Engineer: The target is a RadC-like JAB domain-containing protein from an unclassified Marinobacterium.

Target sequence: MSKFTNQEQQVINAALSVIQNKLSQKNGLALPIEMQNYLRIRLACDKDEWLCAMFMNNQYRMISFQRLFRGPVSVSSFMLRVIARKALELNAAAVVLCQNHIEGDVVPRDEERELAGKVRDALALFSIRLLDHIFVSKKDSYSLAEYELLHLGR

Starting minibinder: PSLAEQRPAAIARVGAEAVKLERKAGEEGLEAVTSADILYLQGLVDNFFEVKALYDEEQRRLQ

Folding the sequences together gives this model.
């Protein structure tokens, strides 16, 4: 997707702020479709694949959303260390991983499923829950917890 | 309407709805902004993205 005008970007950011403000007030464990749509819209303008994390407090309100790694995911101890360090620095109680796929569908690859499991285990040592790993494209989303790993950090 | 006309119209609808919901939250409290309100706003953003994509494709063909 090519460049937006400054005015268009300002309007998109205003819409994202409205959506984020409402979603940050919710205190449920489930990731509602509004949250999946928020993540999809937030990453829709990126031309690169990103592995991102949404860090949440004890009431499951978003503390921070961060783009952590650019490019294809490859499970490594470095990725696990970075994710855990950020969660601890923010005093997060929960984390949602999010990743955009530029081409193809939103179905996770095996390495991406493996990453979710390893992040869950690493965070569990500190009583931090991995609630989900969401895969997005411009028009679709896929929740790993909902469709494949029903017990992932619930 | 042409894509050149649709693009500014689509983003204007996003902006108008965002302002409307911000005002509603401020005057009536954030609880008054419902899940349906959020889904509708997200749909307007998606519509703008679709129009923008079609506009960009048309501009590419005109080169």
């Amino acid at each position: 997707m090519s460049k937006f005008t400054n005015q268009e970007q300002q309007v998109i950011n205003a819409a994202l702020s409205v959506i984020q403000n409402k979603l940050s007030q919710k205190n449920g464990l489930a990731l509602p479709i509004e949250m999946q749509n928020y993540l999809r819209i937030r990453l829709a303008c990126d031309k690169d694949e990103w592995l991102c994390a949404m860090f949440m407090n004890n009431q499951y309100r978003m503390i921070s959303f961060q783009r952590l790694f650019r490019g294809p995911v490859s499970v490594s101890s470095f990725m696990l260390r970075v994710i855990a360090r950020k969660a601890l620095e923010l005093n997060a109680a929960a984390v949602v991983l999010c990743q955009n796929h530029i081409e193809g569908d939103v179905v996770p690859r095996d390495e991406e499923r493996e990453l979710a499991g390893k992040v869950r285990d690493a965070l569990a040592l500190f009583s931090i829950r991995l609630l989900d790993h969401i895969f997005v494209s411009k028009k679709d989303s896929y929740s790993l917890a909902e469709y494949e790993l029903l017990h992932l950090g619930r | 309407p042409s894509l050149a006309e649709q693009r500014p119209a689509a983003i204007a609808r996003v902006g108008a709805e965002a302002v409307k919901l911000e005002r509603k939250a401020g005057e009536e409290g954030l609880e008054a902004v419902t899940s349906a309100d959020i889904l509708y706003l997200q749909g307007l953003v998606d519509n703008f993205f679709e129009v923008k994509a079609l506009y960009d494709e048309e501009q590419r063909r005109l080169q």

Analyst: Every structure and effect on binding here is a computational prediction, not a measurement.

Engineer: How do the binder mutations Ser35His and Glu50Arg affect the favourability of binding?

Analyst: It is predicted to go up, and both enter the working design. In helix 2, His35 keeps serine's hydrogen bond to target Glu34, while its ring adds packing against that residue and target Leu31. Binder position 50 makes no lasting contact either way, though this trial cannot separate the mutations.

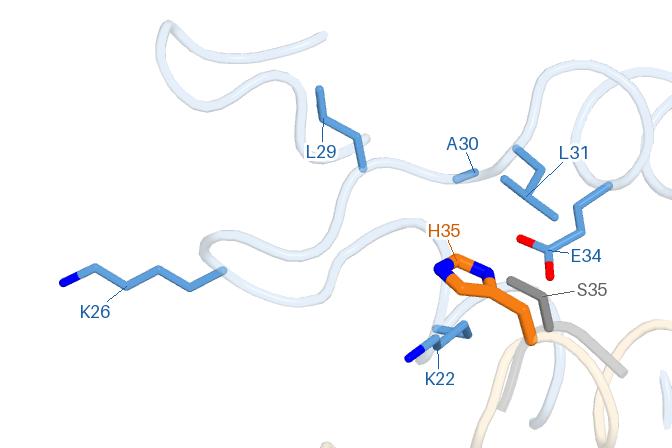
Ser35His near target Leu31 and Glu34, with the old side chain gray, the new one orange and target residues blue. Only one of the repeated predictions is pictured each time, with dashes for its possible hydrogen bonds; the discussion ignores those that don't recur across predictions.

Engineer: Up, down or flat: how does Gln42Lys affect binding?

Analyst: Sharply down, in the prediction. Midway along helix 2, Gln42 lies against target Ile19, Asn37 and Ile41 and hydrogen-bonds to Asn37 and the Glu34 backbone. Lysine keeps only the Asn37 packing and brings positive charge near target Arg40, which probably repels it.

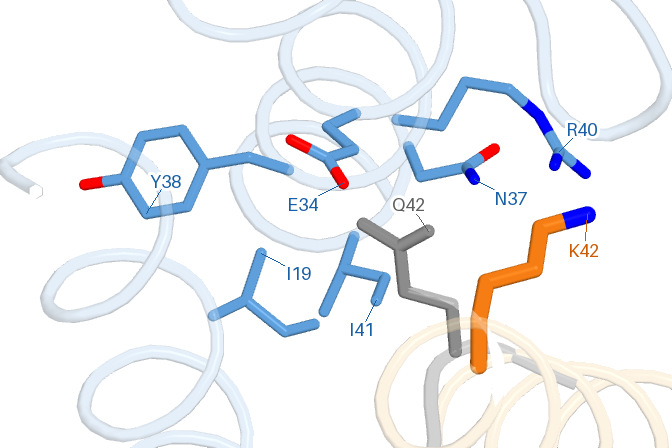
Gln42Lys with target Ile19, Asn37, Arg40 and Ile41.

Engineer: Would Glu31Arg bind any differently from the working design?

Analyst: Yes, more weakly, as modelled. This loop glutamate only grazes target Gln25, while arginine brushes target Lys22 and Lys26. Like charges may be the trouble, but such faint contacts settle little.

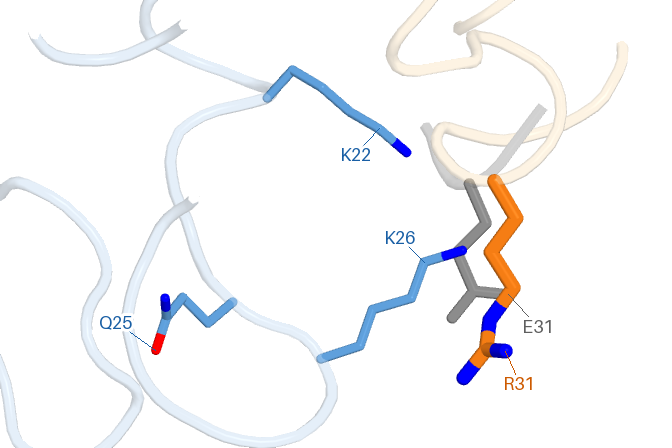
Glu31Arg with target Lys22, Gln25 and Lys26.

Engineer: Say what His35Tyr does to the interaction.

Analyst: It is predicted to loosen it. Tyrosine rests against target Lys22 and Leu23, giving up histidine's packing with target Leu31 and Glu34 and the Glu34 hydrogen bond. The larger ring may not fit where histidine sits.

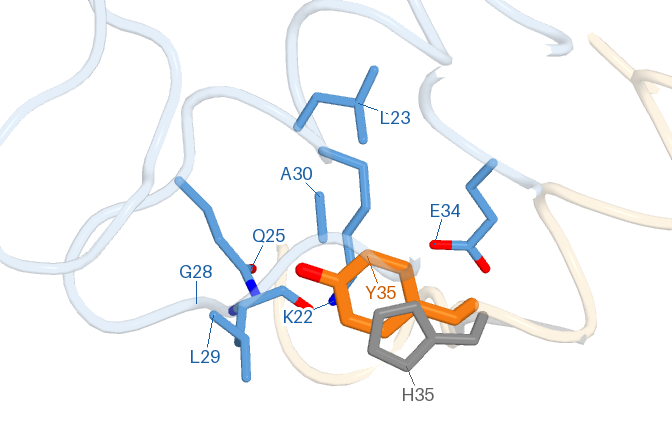
His35Tyr with target Lys22, Leu23 and Glu34.

Engineer: What's the likely effect of Gln42Tyr with Phe49Met?

Analyst: A predicted loss in binding. Tyr42 adds packing with target Glu34 and Tyr38 but drops the hydrogen bond to Asn37. Further along helix 2, Phe49 sits against target Phe4, Ile41 and Ala44, whereas methionine only skims the surface. Either loss could be responsible.

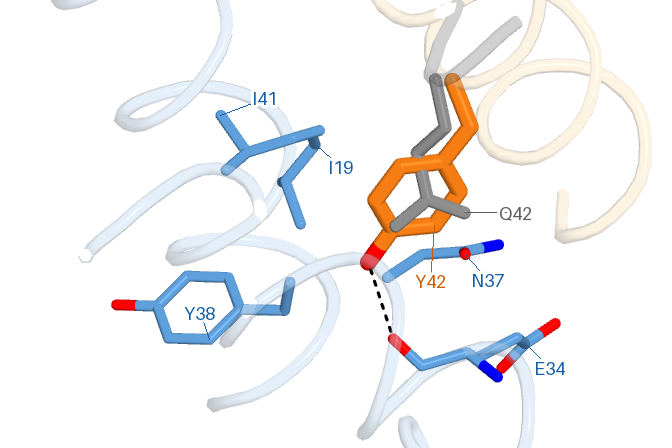
Gln42Tyr with target Glu34, Asn37 and Tyr38.

Engineer: How does Leu41Pro change the favourability of binding?

Analyst: The computed favourability drops steeply. Binder Leu41 covers a hydrophobic patch of target Ala15, Val18 and Ile19. The proline variant cannot be placed reliably on the target, so its contacts are unknown. Proline probably both distorts helix 2 and removes that packing.

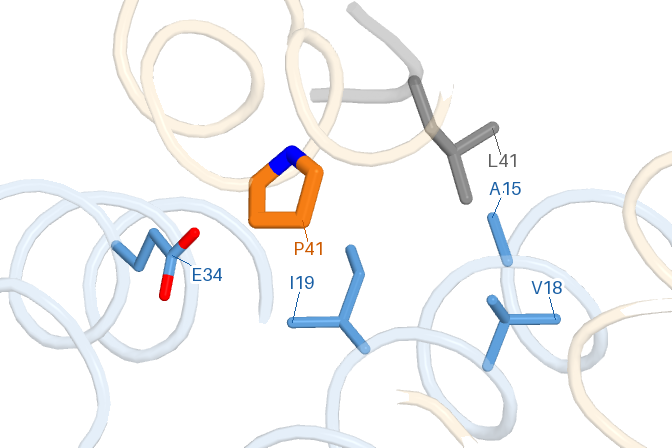
Leu41Pro laid onto the earlier design's pose, with target Ala15, Val18 and Ile19.

Engineer: Is binding up, down or flat with Leu39Phe and Phe49Trp?

Analyst: Down, by prediction. In helix 2, Phe39 reaches beyond target Glu34 to Leu31 and Ile33. Trp49 keeps target Phe4 and Ala44 but exchanges Ile41 for Cys45 and Lys138. Touching more residues need not mean fitting better, and either ring may be too bulky.

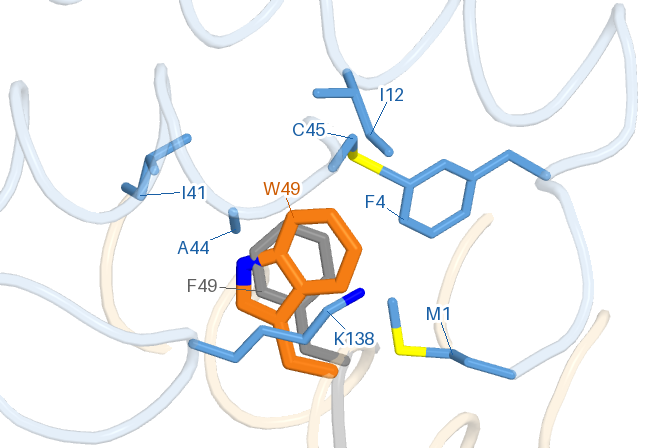
Phe49Trp with target Phe4, Ile41, Ala44, Cys45 and Lys138.

Engineer: Would Arg13Ala with Leu30Met bind any differently?

Analyst: No, predicted binding is essentially the same, so neither is carried forward here. Position 13, in helix 1, has no stable target contact. In the loop, Met30 keeps target Asn21 and trades Gln25 for Lys22, apparently an even exchange.

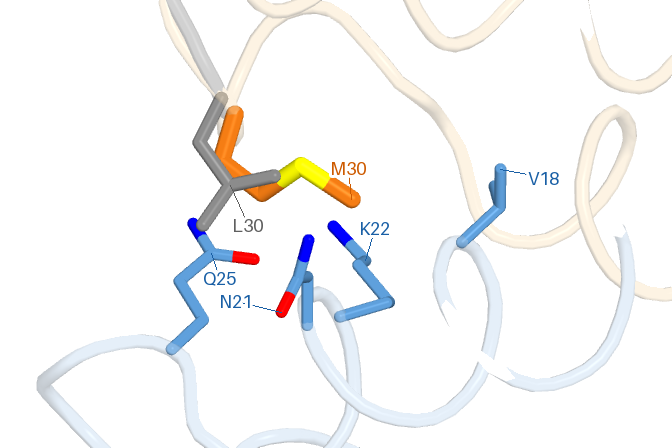
Leu30Met with target Asn21, Lys22 and Gln25.

Engineer: Tell me what Leu30Phe and Ile38Val do to the interaction.

Analyst: They loosen the modelled interaction. Phe30 touches target Asn21 and Lys22, as methionine does. Val38, in helix 2, retains target Ile19, Lys22 and Glu34, while binder His35 loses target Leu31. The shorter valine may pack less snugly, but neither mutation is isolated.

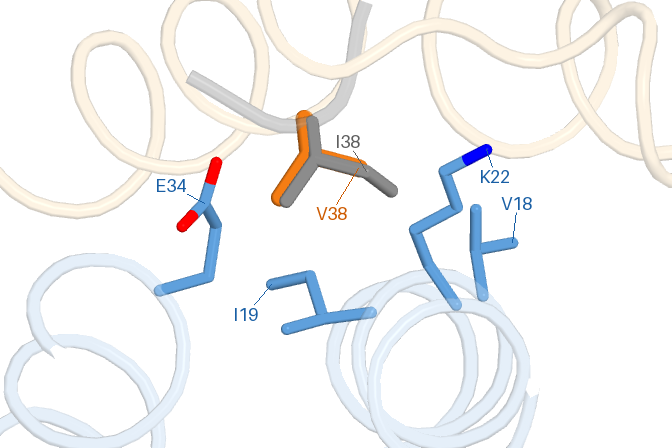
Ile38Val with target Ile19, Lys22 and Glu34.

Engineer: What should I expect from Arg7His?

Analyst: No real change is predicted, and Arg7 stays. Its salt bridge from helix 1 to target Glu8 becomes a hydrogen bond with histidine. Binder Lys52 leaves target Ser2 to form a salt bridge with Glu8, which may compensate.

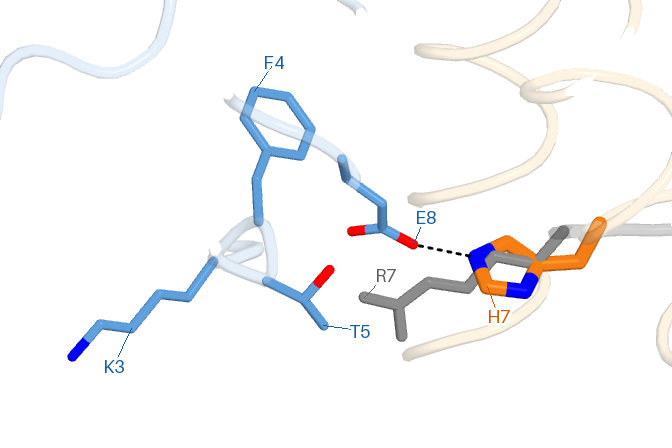
Arg7His with target Phe4 and Glu8.

Engineer: How is the favourability of binding affected by Asp46Asn and Phe49Thr?

Analyst: It is computed to go down. In helix 2, neutral Asn46 loses aspartate's salt bridge to target Arg40. Small, polar Thr49 gives up the packing with target Phe4 and Ile41 and hardly reaches Ala44. Both sites lose contacts, so the cost cannot be assigned to one.

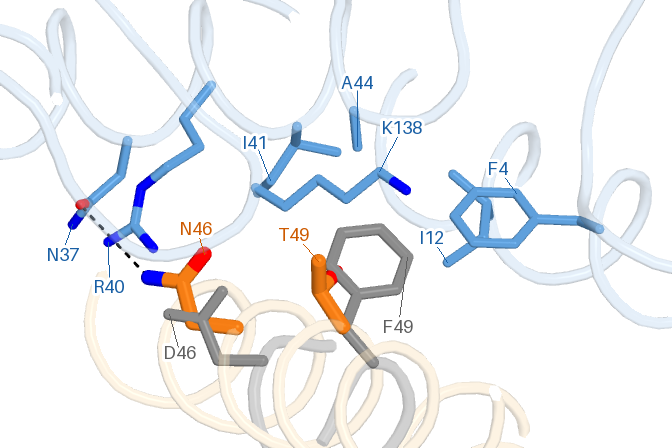
Phe49Thr and Asp46Asn with target Phe4, Arg40, Ile41 and Ala44.

Engineer: Up, down or flat for Gln42Met with Asp56Glu?

Analyst: Predicted flat, and neither is kept. Met42 loses glutamine's hydrogen bonds but retains target Ile19, Asn37 and Ile41 and adds packing with Glu34 and Tyr38, perhaps making up the difference. Late in helix 2, Glu56 loses aspartate's hydrogen bonds to target Ser2, with no evident net cost for the pair.

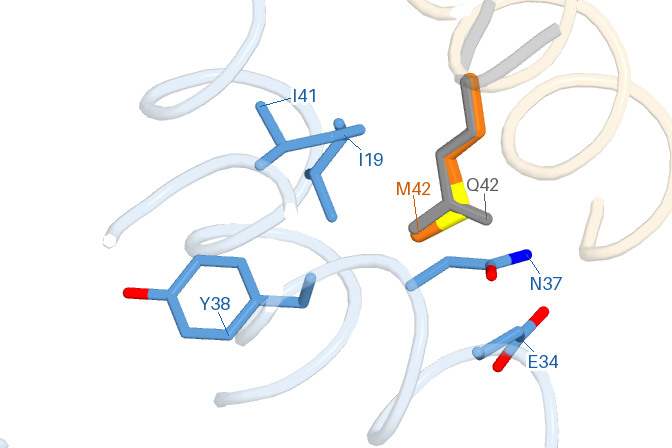
Gln42Met with target Ile19, Asn37, Tyr38 and Ile41.

Engineer: Would His35Ser bind differently from the working design?

Analyst: Yes, it is expected to bind more weakly. Serine hydrogen-bonds to target Lys26 and Glu34 but lacks the ring's packing against Leu31 and Glu34. Because binder Arg50 is still present, this reversal isolates a contribution from His35, plausibly that packing.

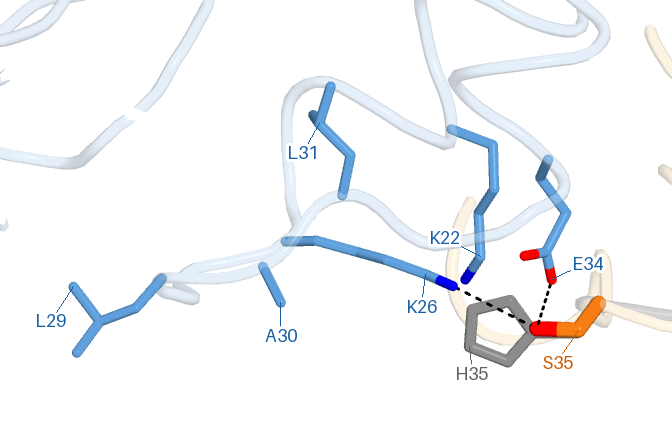
His35Ser with target Lys26, Leu31 and Glu34.

Engineer: Say what Ala32Lys with Phe49Lys does to the interaction.

Analyst: The pair loosens it in the prediction. Loop position 32 holds no lasting contact before or after. Lys49 gains a hydrogen bond to the backbone of target Lys138, but abandons the hydrophobic patch and sits near the like-charged target Arg40. That makes it the likelier cause, though unproven.

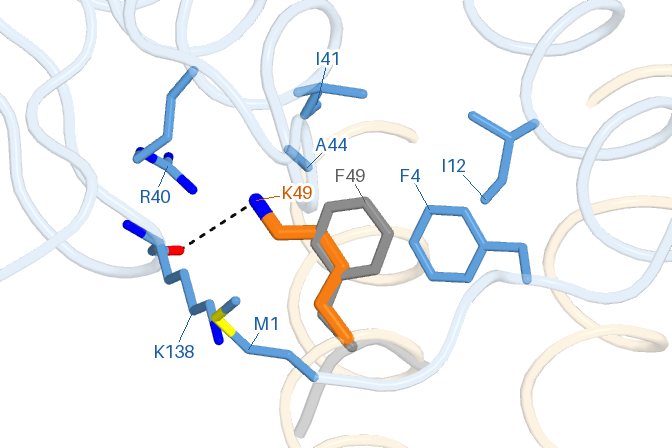
Phe49Lys with target Phe4, Arg40, Ile41 and Lys138.

Engineer: What's the likely effect of Arg7Tyr?

Analyst: Likely no real change in computed binding, so arginine remains. Tyrosine replaces the salt bridge to target Glu8 with a hydrogen bond and packing. Together with the histidine result, this suggests Glu8 does not need a charged partner at binder position 7.

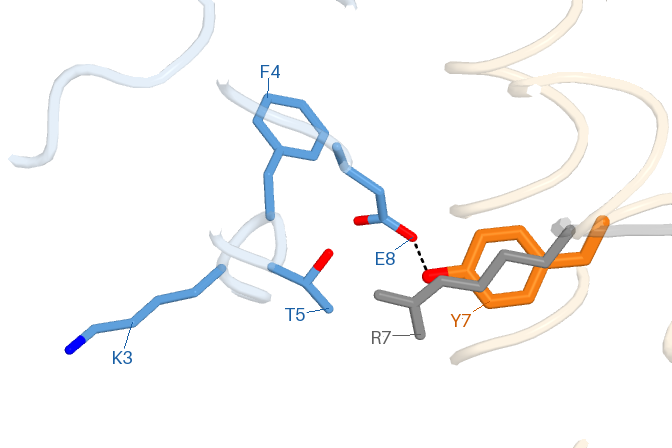
Arg7Tyr with target Thr5 and Glu8.

Engineer: What happens to the favourability of binding with Leu39Pro?

Analyst: It is predicted to fall. Proline loses leucine's contact with target Glu34, and binder His35 comes away from target Leu31. With no backbone amide hydrogen to donate, proline probably unsettles this early stretch of helix 2.

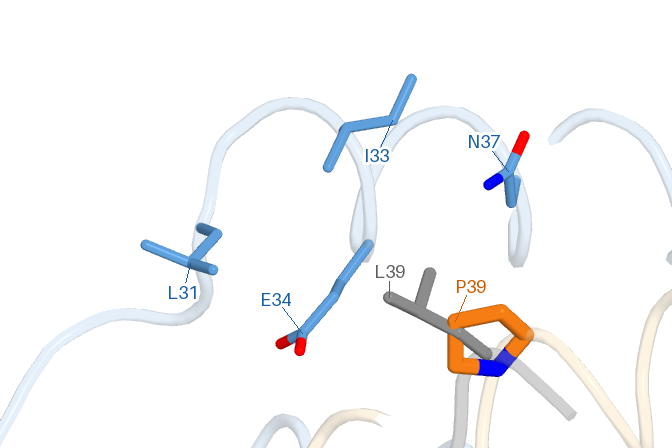
Leu39Pro with target Leu31 and Glu34.

Engineer: Does Asp46Leu send binding up, down or leave it flat?

Analyst: Up, as modelled, and it joins the working design. The salt bridge to target Arg40 gives way to packing against Asn37, Arg40 and Ile41, and binder Phe49 now also reaches target Ile12. Water competes with surface salt bridges, so covering nonpolar surface may be worth more here.

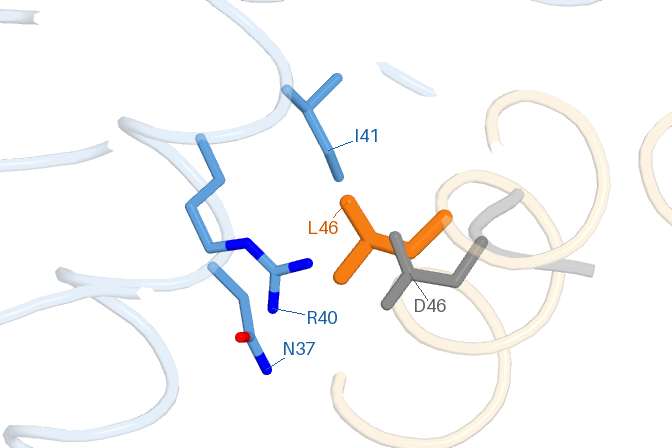
Asp46Leu with target Asn37, Arg40 and Ile41.

Engineer: Would Arg13Ala with Ala18Ile bind any differently?

Analyst: Yes, more strongly by prediction, and both are carried forward. In helix 1, Ile18 keeps alanine's contacts with target Ala14 and Ala15 and extends to Val11, although binder Glu22 and Leu30 lose packing with target Val18 and Gln25, respectively. Position 13 still makes no stable contact. Its earlier neutral pairing points toward the larger hydrophobic Ile18 as the cause, without isolating it.

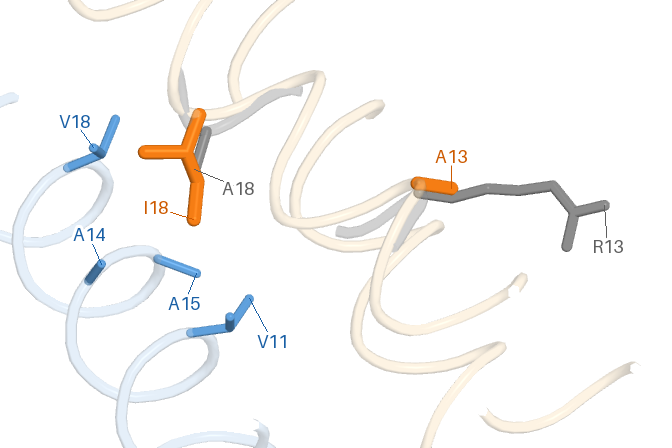
Ala18Ile and Arg13Ala with target Val11, Ala14 and Ala15.

Engineer: What's the likely effect of Gly15Ser with Leu46Thr?

Analyst: An expected loss in binding, so the working design stands. In helix 1, Ser15 settles against target Val11, which glycine scarcely reaches. Thr46 hydrogen-bonds to target Arg40 but gives up leucine's packing with Asn37, Arg40 and Ile41. That fits a preference for hydrophobic bulk at 46, though serine could also contribute.

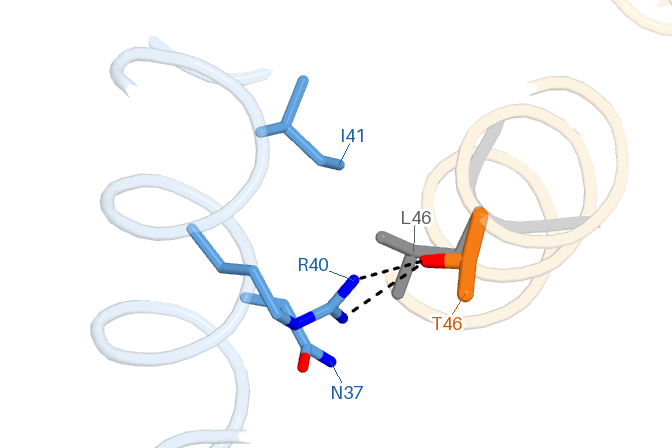
Leu46Thr with target Asn37, Arg40 and Ile41.

Engineer: Which design is best overall?

Analyst: The one carrying Arg13Ala, Ala18Ile, Ser35His, Asp46Leu and Glu50Arg. Its predicted binding is far better than the starting design's, and its interface is modelled with confidence.

Final sequence: PSLAEQRPAAIAAVGAEIVKLERKAGEEGLEAVTHADILYLQGLVLNFFRVKALYDEEQRRLQ

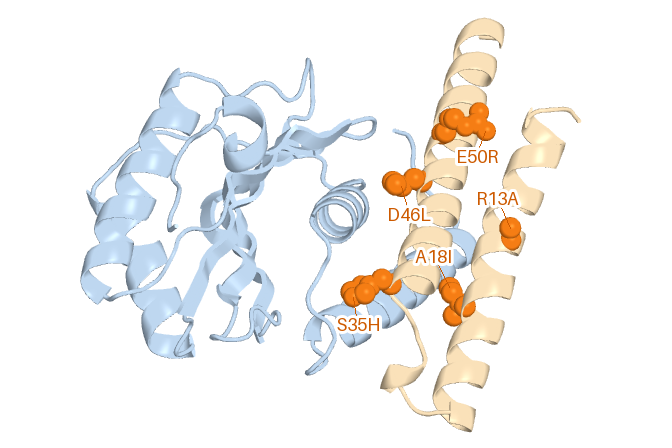
The final complex, with the target pale blue, the binder pale orange and side chains that differ from the start as orange spheres.

Engineer: What does this target want from a binder?

Analyst: The predictions favour a broad hydrophobic face on helix 2. Binder Ile38 and Leu41 cover the area around target Ile19, Val45 and Leu46 meet target Ile41, and Phe48 and Phe49 lie against target Phe4 and Ile12. Leucine is preferred at 46 even over a salt bridge. Helix 1 extends this face around target Val11 through Ile11, Val14 and Ile18.

Among the binder's polar positions, they favour histidine at 35, which both packs and hydrogen-bonds at target Glu34, and a neutral, flexible side chain at 42, glutamine or perhaps methionine. Position 7 accepts arginine, histidine or tyrosine opposite target Glu8.

They argue against proline within helix 2 and against positive charge at binder positions 31 and 42, near target lysines and Arg40 respectively. They also favour keeping Phe49, since every variant replacing it fares worse, although each carries a second mutation.